The target is a LAGLIDADG homing endonuclease domain-containing protein from a Hadesarchaea archaeon.

Target sequence (residues cited without a prefix): MYQKERDWILGYLEAKGSFTLNMVRAKDRLYQNPAFFLSQKEREPLLLLRDLTGWGEVRKVGRLYRWEIRRKREVMMLLEFLEGGFRTPTKRRQYEKWKEAVLQWKQRGRS

Starting antibody Fv (heavy chain H:, light chain L:, each numbered sequentially): VH: QVQLVQSGPEVKKPGTSMKISCKASGFTWPPYEIQWVRQARGQRLEWIGWILKGYVYSNYAQKFQERVTITRDMSTSTAYMELSSLRSEDTAVYYCAAPGVFGPFLFYWGQGTLVTVSS VL: DIQMTQSPSSLSASVGDRVTITCRASQSKYKSVNWYQQKPGRAPKLLIYANSFLVSGVPSRFSGSGSGTDFTLTISSLQPEDFATYYCQQKRGDLETFGQGTKLEIK

Modelled complex:
Amino acid sequence: MYQKERDWILGYLEAKGSFTLNMVRAKDRLYQNPAFFLSQKEREPLLLLRDLTGWGEVRKVGRLYRWEIRRKREVMMLLEFLEGGFRTPTKRRQYEKWKEAVLQWKQRGRS
Amino acid sequence: QVQLVQSGPEVKKPGTSMKISCKASGFTWPPYEIQWVRQARGQRLEWIGWILKGYVYSNYAQKFQERVTITRDMSTSTAYMELSSLRSEDTAVYYCAAPGVFGPFLFYWGQGTLVTVSS
Amino acid sequence: DIQMTQSPSSLSASVGDRVTITCRASQSKYKSVNWYQQKPGRAPKLLIYANSFLVSGVPSRFSGSGSGTDFTLTISSLQPEDFATYYCQQKRGDLETFGQGTKLEIK
């Protein structure tokens, strides 16, 4: 059960997930605040992902729905969840770049 | 057999610290997180905090933020919870708990550790 | 600050009864509720996770439902081993909150 759910979620995130870097201004400096988005036209799978993980919000964006993980601590949990999980080289490279931003973001605040 | 085994009961004086261990054994994968929960006699469950396995990232309930430290030694599969500046109100059974392979669901629980704080 | 309110706080019922316990969150943004059973002197036992998923090995007479701020645990036909205290728990990413508990007693 738990391993099967983990494997399903990892596959879904690898296929459809998007690593983002949001620029945020603080005290006249710009910082990267990493986030994770997953869009698709059906709402119900995104609600299931949110409910199984306890992460993020589901919003309507145009004709699609989008699962958005933006809170620092949820992004840190996602980082831990994704570590070593991706099979495709392109997604692994995207993850590693995003991971650098997440770790820098962690250092800017309390852990 | 998958289990969490906690250190034995403690009797402490006010103003001192206590540290409880929680050893994970029988897991195919190290638990994704270890959480700590306490329960005073006749009271509700009270969440204290959690720690993740890989990046030494932890989070504490606001009530405990200034007095609690949760740590984890992956080489011994053991988590620790230390509570300082003890008060009589800290008398409770302290539990560690873990999800299975994944998720925020506390599927496995330690047997509990009674900590008594009295003069 | 998140609050989880269970009702009733205690309940007397007979073997064979149908029982419903409710849990209300103070904010509609919380996404999943877990249900635990606890007997005296024992650690809690997870029954239901993510609102409605039954943990493997938990009897099918237990079910969970709800969304938004209102969640329920139902026991369709009480058995002698079901007399215990029940807790809901809501998780929002990095924060955990337990309800105050519902003590289910034999009538």

Every structure and outcome here is a computed prediction, not a laboratory measurement.

## Variant 1: H:Y55W

In predicted binding, H:Y55W is neither a gain nor a loss relative to the starting design. The CDR-H2 tyrosine lies against L79, E80, K99 and L103 and hydrogen-bonds to E83, K99 and K106. Tryptophan keeps only packing with L79 and K106, which suggests that those bonds contribute little. The starting sequence remains the working design.

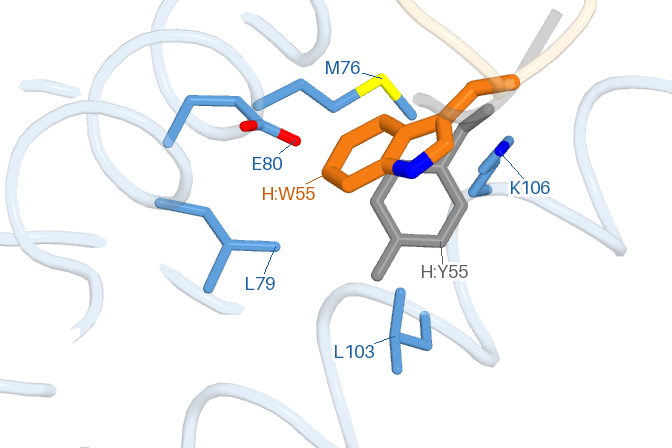
H:Y55W near M76, L79, E80, L103 and K106, with the old side chain gray, the new one orange and target residues blue. Each close-up shows one of several predicted models, with close polar atoms joined by dashes; the text follows the consensus of the predictions, so the two can differ.

## Variant 2: H:V101Q

When H:V101Q enters CDR-H3, predicted affinity holds. Valine only grazes Y2, Q3 and R6, and glutamine grazes R6 alone. Neither engages the target firmly, and valine stays.

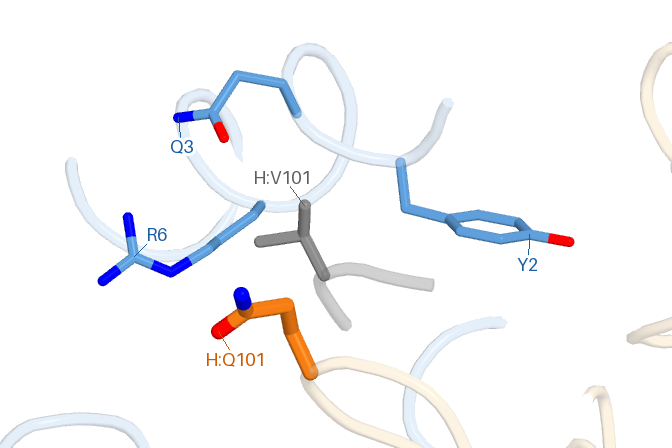
H:V101Q beside Y2, Q3 and R6.

## Variant 3: H:Y32L

Upon H:Y32L, the complex is predicted to form more readily. The CDR-H1 tyrosine hydrogen-bonds to the backbone of M77 and F81 and rests against E80 and F81. Leucine gives up those bonds but nestles among W55, M77, E80 and F81, while H:E33 gains contact with M77. This largely hydrophobic patch appears to suit an aliphatic side chain. The change joins the working design.

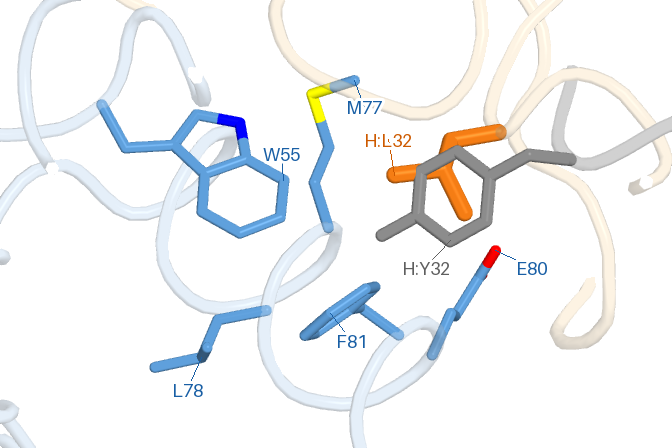
H:Y32L among W55, M77, L78, E80 and F81.

## Variant 4: H:P104N

The binder is altered by H:P104N, and its modelled grip tightens. Proline in CDR-H3 merely brushes G54, whereas asparagine meets G54, W55 and M77 and forms a backbone-to-backbone hydrogen bond with T53. Replacing proline frees the backbone and supplies an amide hydrogen, either of which could permit that bond. The change is carried forward.

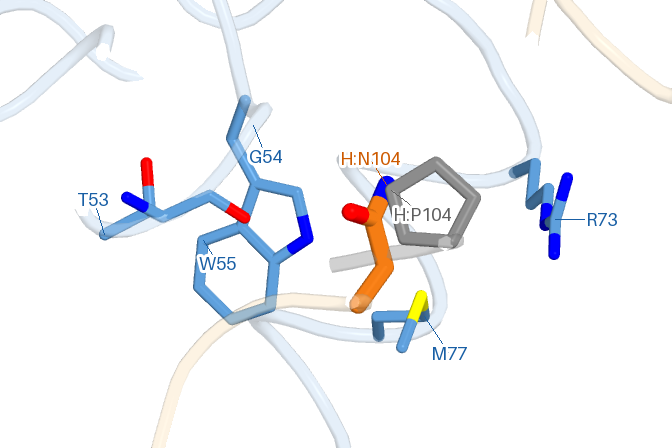
H:P104N with T53, G54, W55, R73 and M77.

## Variant 5: H:L32V, H:L52H, H:F105Y

For predicted binding, H:L32V, H:L52H and H:F105Y together leave the binder level with the working design. Valine loses W55 and F81, histidine loses M77 and E80, and tyrosine only skims the target where phenylalanine covered L52, T53 and G54. The pose shifts, and new contacts, including a salt bridge from H:K53 to E80, may compensate. None of the changes is kept.

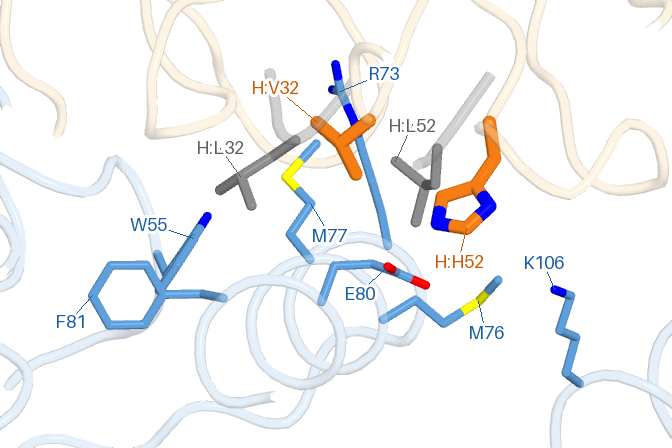
H:L32V and H:L52H near W55, R73, M76, M77, E80 and F81.

## Variant 6: H:P31R

With H:P31R in CDR-H1, predicted affinity falls. Neither residue contacts the target steadily, but the neighbouring H:L32 loses W55 and F81, and H:W29 loses R6. Proline may hold the loop in a useful shape, and it is retained.

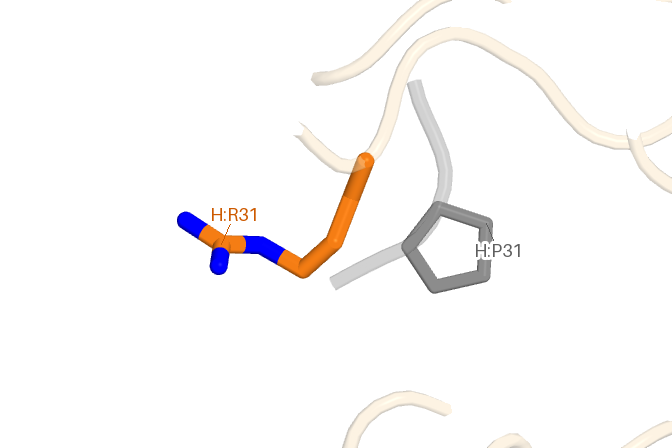
H:P31R, with no target residue close enough to draw.

## Variant 7: L:F53G

After L:F53G, the modelled complex forms as readily as before. The CDR-L2 phenylalanine lies against L48 and D51, while glycine makes no lasting contact. The ring seems dispensable, but removing it gains nothing, so it stays.

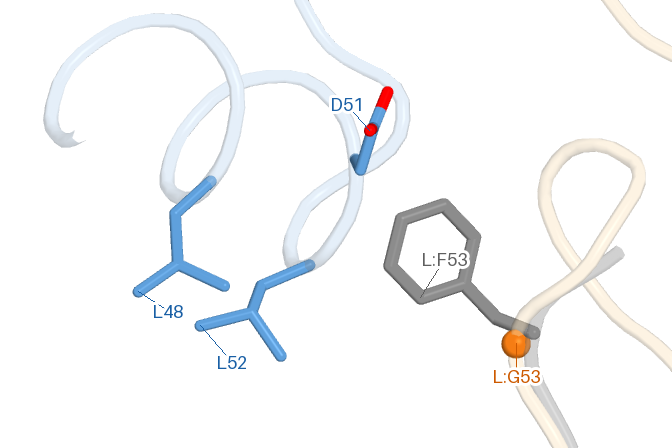
L:F53G beside L48, D51 and L52.

## Variant 8: H:Y108H

The change H:Y108H leaves the predicted grip as it was. Histidine loses the CDR-H3 tyrosine's contact with Y2, while L:D94 gains a salt bridge to R110. The Y2 contact may be minor or its loss offset. Tyrosine remains.

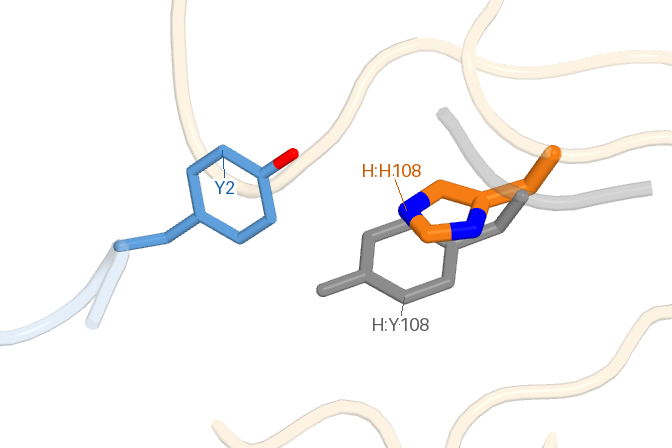
H:Y108H beside Y2.

## Variant 9: H:T28A, H:F102L, L:D94T

In predicted binding, H:T28A, H:F102L and L:D94T are a large step backward. H:F102 in CDR-H3 sits against I9, T53 and F81; leucine keeps F81 but trades the others for M1 and W55. Alanine drops a faint contact with Q3, threonine rests against R73, and H:L32 loses W55 and M77. Disturbed hydrophobic packing is a plausible cause, although no change is isolated. All are discarded.

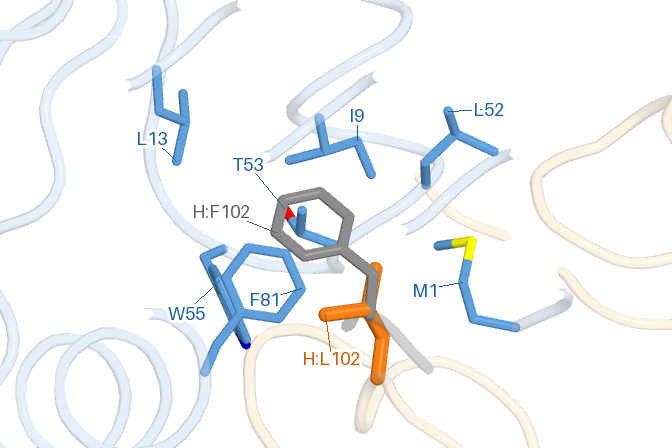
H:F102L among M1, I9, L13, L52, T53, W55 and F81.

## Variant 10: H:N104L

When leucine is introduced by H:N104L, expected affinity is unchanged. It keeps the backbone bond to T53 and the contacts with W55 and M77, exchanging G54 for R73. That such different side chains perform alike suggests that the earlier gain comes mainly from the backbone. Asparagine stays.

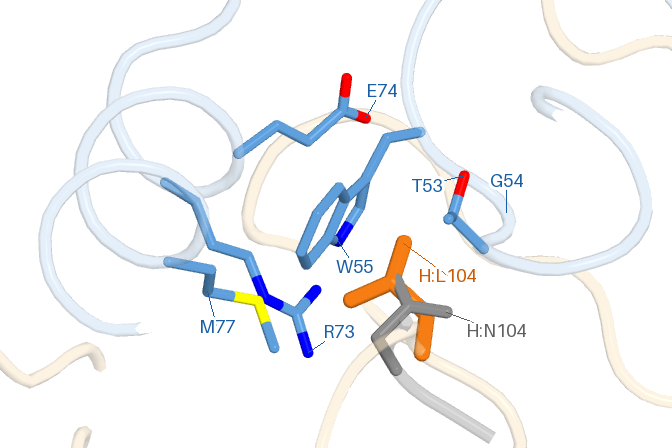
H:N104L with T53, G54, W55, R73, E74 and M77.

## Variant 11: H:E33D, H:L52I, H:Y108G

Upon H:E33D, H:L52I and H:Y108G, the complex is predicted to form less readily. The shorter aspartate lacks glutamate's salt bridge to R73 and its contact with M77. Isoleucine also loses M77, and glycine loses Y2. The pose shifts, with H:L32 leaving W55, M77 and F81. Poorer coverage around M77 may contribute, but the effects cannot be separated, and the set is dropped.

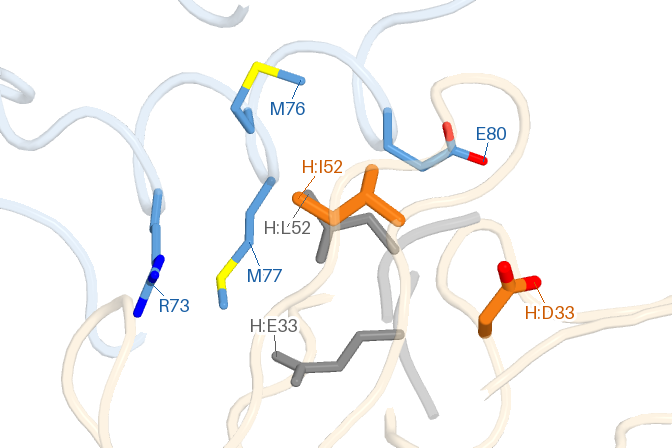
H:L52I and H:E33D near R73, M76, M77 and E80.

## Variant 12: H:F102M, H:F105L, L:D94N

The binder receives H:F102M, H:F105L and L:D94N, and its computed grip loosens. Methionine reaches L52 and T53 but not I9 or F81. Leucine only grazes L52, losing the ring's contacts with T53 and G54, and position L:94 remains marginal. As in variant 9, a set that removes H:F102 fares worse, which hints that this surface prefers an aromatic ring. The working design stands.

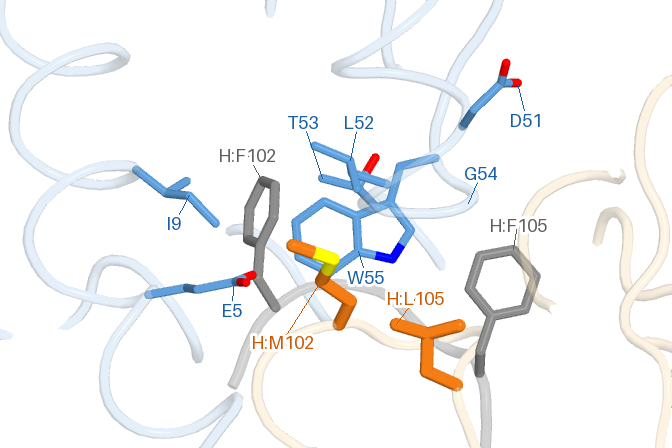
H:F102M and H:F105L near E5, I9, D51, L52, T53, G54 and W55.

## Variant 13: H:E33Q

As far as predicted binding goes, H:E33Q brings neither gain nor loss. Neutral glutamine forfeits the salt bridge to R73 and scarcely reaches M77. The pose shifts, and H:N59 hydrogen-bonds to R73. This particular bridge therefore appears dispensable, although glutamate is retained.

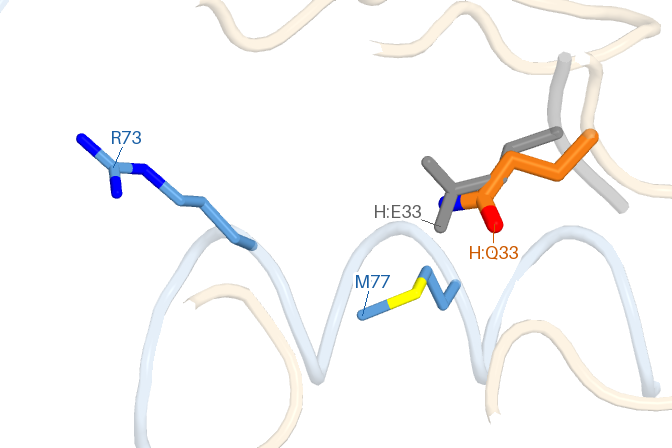
H:E33Q beside R73 and M77.

## Variant 14: L:E96Y

Putting L:E96Y into CDR-L3 lowers predicted affinity. Glutamate forms a salt bridge with R73, whereas tyrosine finds no steady partner, and H:L32 also loses M77. The lost charge, the added bulk or both may be responsible. Glutamate stays.

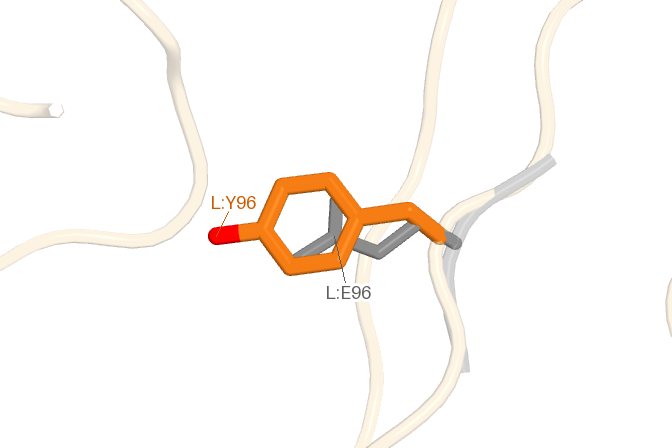
L:E96Y, with no target residue near enough to be shown.

## Variant 15: H:L52K, H:Y57W, H:P99Y

With H:L52K, H:Y57W and H:P99Y, the complex is predicted to form far less readily. In the working design, H:L52 lies against M76, M77 and E80, H:Y57 meets K72, M76 and K106, and H:P99 has no steady contact. The variant cannot be placed reliably on the target, so its contacts offer no explanation. A lysine facing methionines near basic residues is one possible liability. The set is rejected.

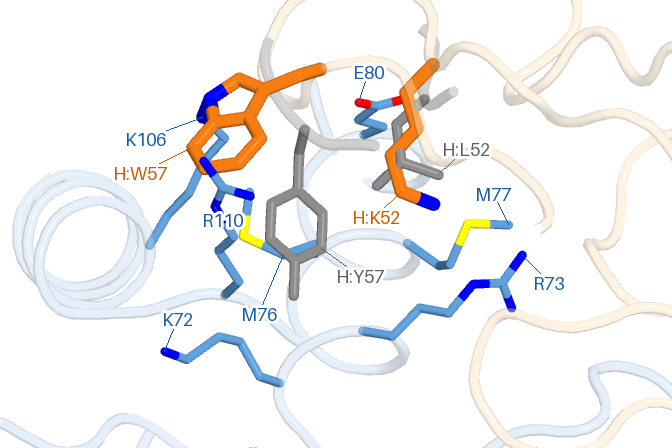
H:L52K and H:Y57W with K72, R73, M76, M77, E80, K106 and R110.

## Variant 16: H:Y57L, H:F107A, L:K31Y

The binder is altered by H:Y57L, H:F107A and L:K31Y, and its predicted grip is tightened. Leucine in CDR-H2 keeps K72 and M76 and exchanges K106 for R73. Alanine in CDR-H3 touches Y2, where phenylalanine had no stable contact. In CDR-L1, tyrosine replaces an unengaged lysine, lying along R50 and hydrogen-bonding to E57. A neutral ring may suit this pair because it can reach the acid without repelling the arginine. No change can be credited alone, and all three enter the working design.

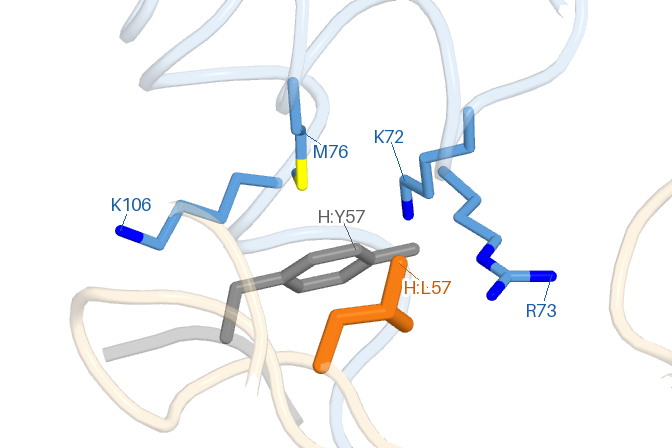
H:Y57L among K72, R73, M76 and K106.

## Variant 17: H:Y55W

In predicted binding, H:Y55W on this new background is neither better nor worse than the working design. Tyrosine now has no steady contact, while tryptophan lies against M76, V102, L103 and K106. The added packing brings no evident benefit, so tyrosine stays.

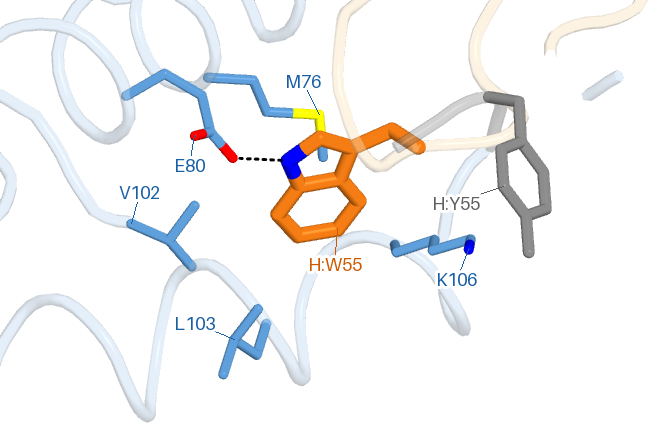
H:Y55W near M76, E80, V102, L103 and K106.

## The final design and the target's preferences

The best design is variant 16, which carries H:Y32L, H:Y57L, H:P104N, H:F107A and L:K31Y. It is predicted to bind far better than the starting design, and its interface is modelled with confidence.

Final sequence: VH: QVQLVQSGPEVKKPGTSMKISCKASGFTWPPLEIQWVRQARGQRLEWIGWILKGYVLSNYAQKFQERVTITRDMSTSTAYMELSSLRSEDTAVYYCAAPGVFGNFLAYWGQGTLVTVSS VL: DIQMTQSPSSLSASVGDRVTITCRASQSKYYSVNWYQQKPGRAPKLLIYANSFLVSGVPSRFSGSGSGTDFTLTISSLQPEDFATYYCQQKRGDLETFGQGTKLEIK

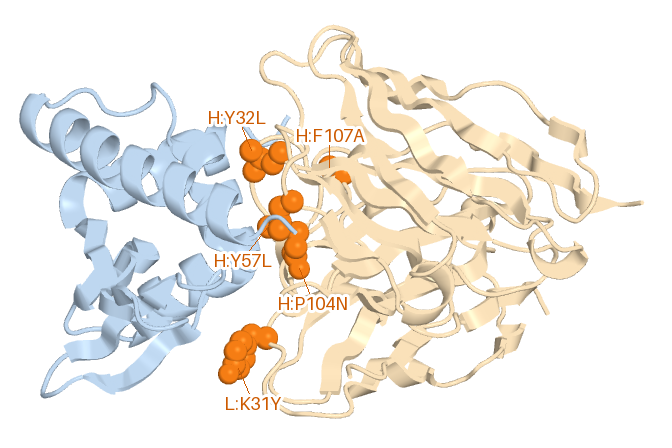
The final complex, with the target pale blue, the binder pale orange and side chains that differ from the start as orange spheres.

The predictions favor nonpolar side chains against the helix bearing M76 and M77. Leucine is preferred to tyrosine at H:32, and leucines at H:52 and H:57 extend the coverage, although these two are never tested alone. In CDR-H3, they favor a residue other than proline at H:104, where asparagine and leucine both allow a backbone bond to T53. H:F102, which finally spans Y2, E5, R6, I9, L52, W55 and F81, seems best left aromatic, though that evidence comes from combined changes.

Among polar contacts, the predictions favor glutamate at L:96 opposite R73, while the charge at H:33 matters less. Tyrosine at L:31, facing R50 and E57, belongs to the favored combination. Positions H:55, H:101, H:108 and L:53 tolerate the single changes tried without benefiting from them. The changes to avoid are H:P31R, L:E96Y and the combinations that strip the ring from H:102 or put lysine at H:52.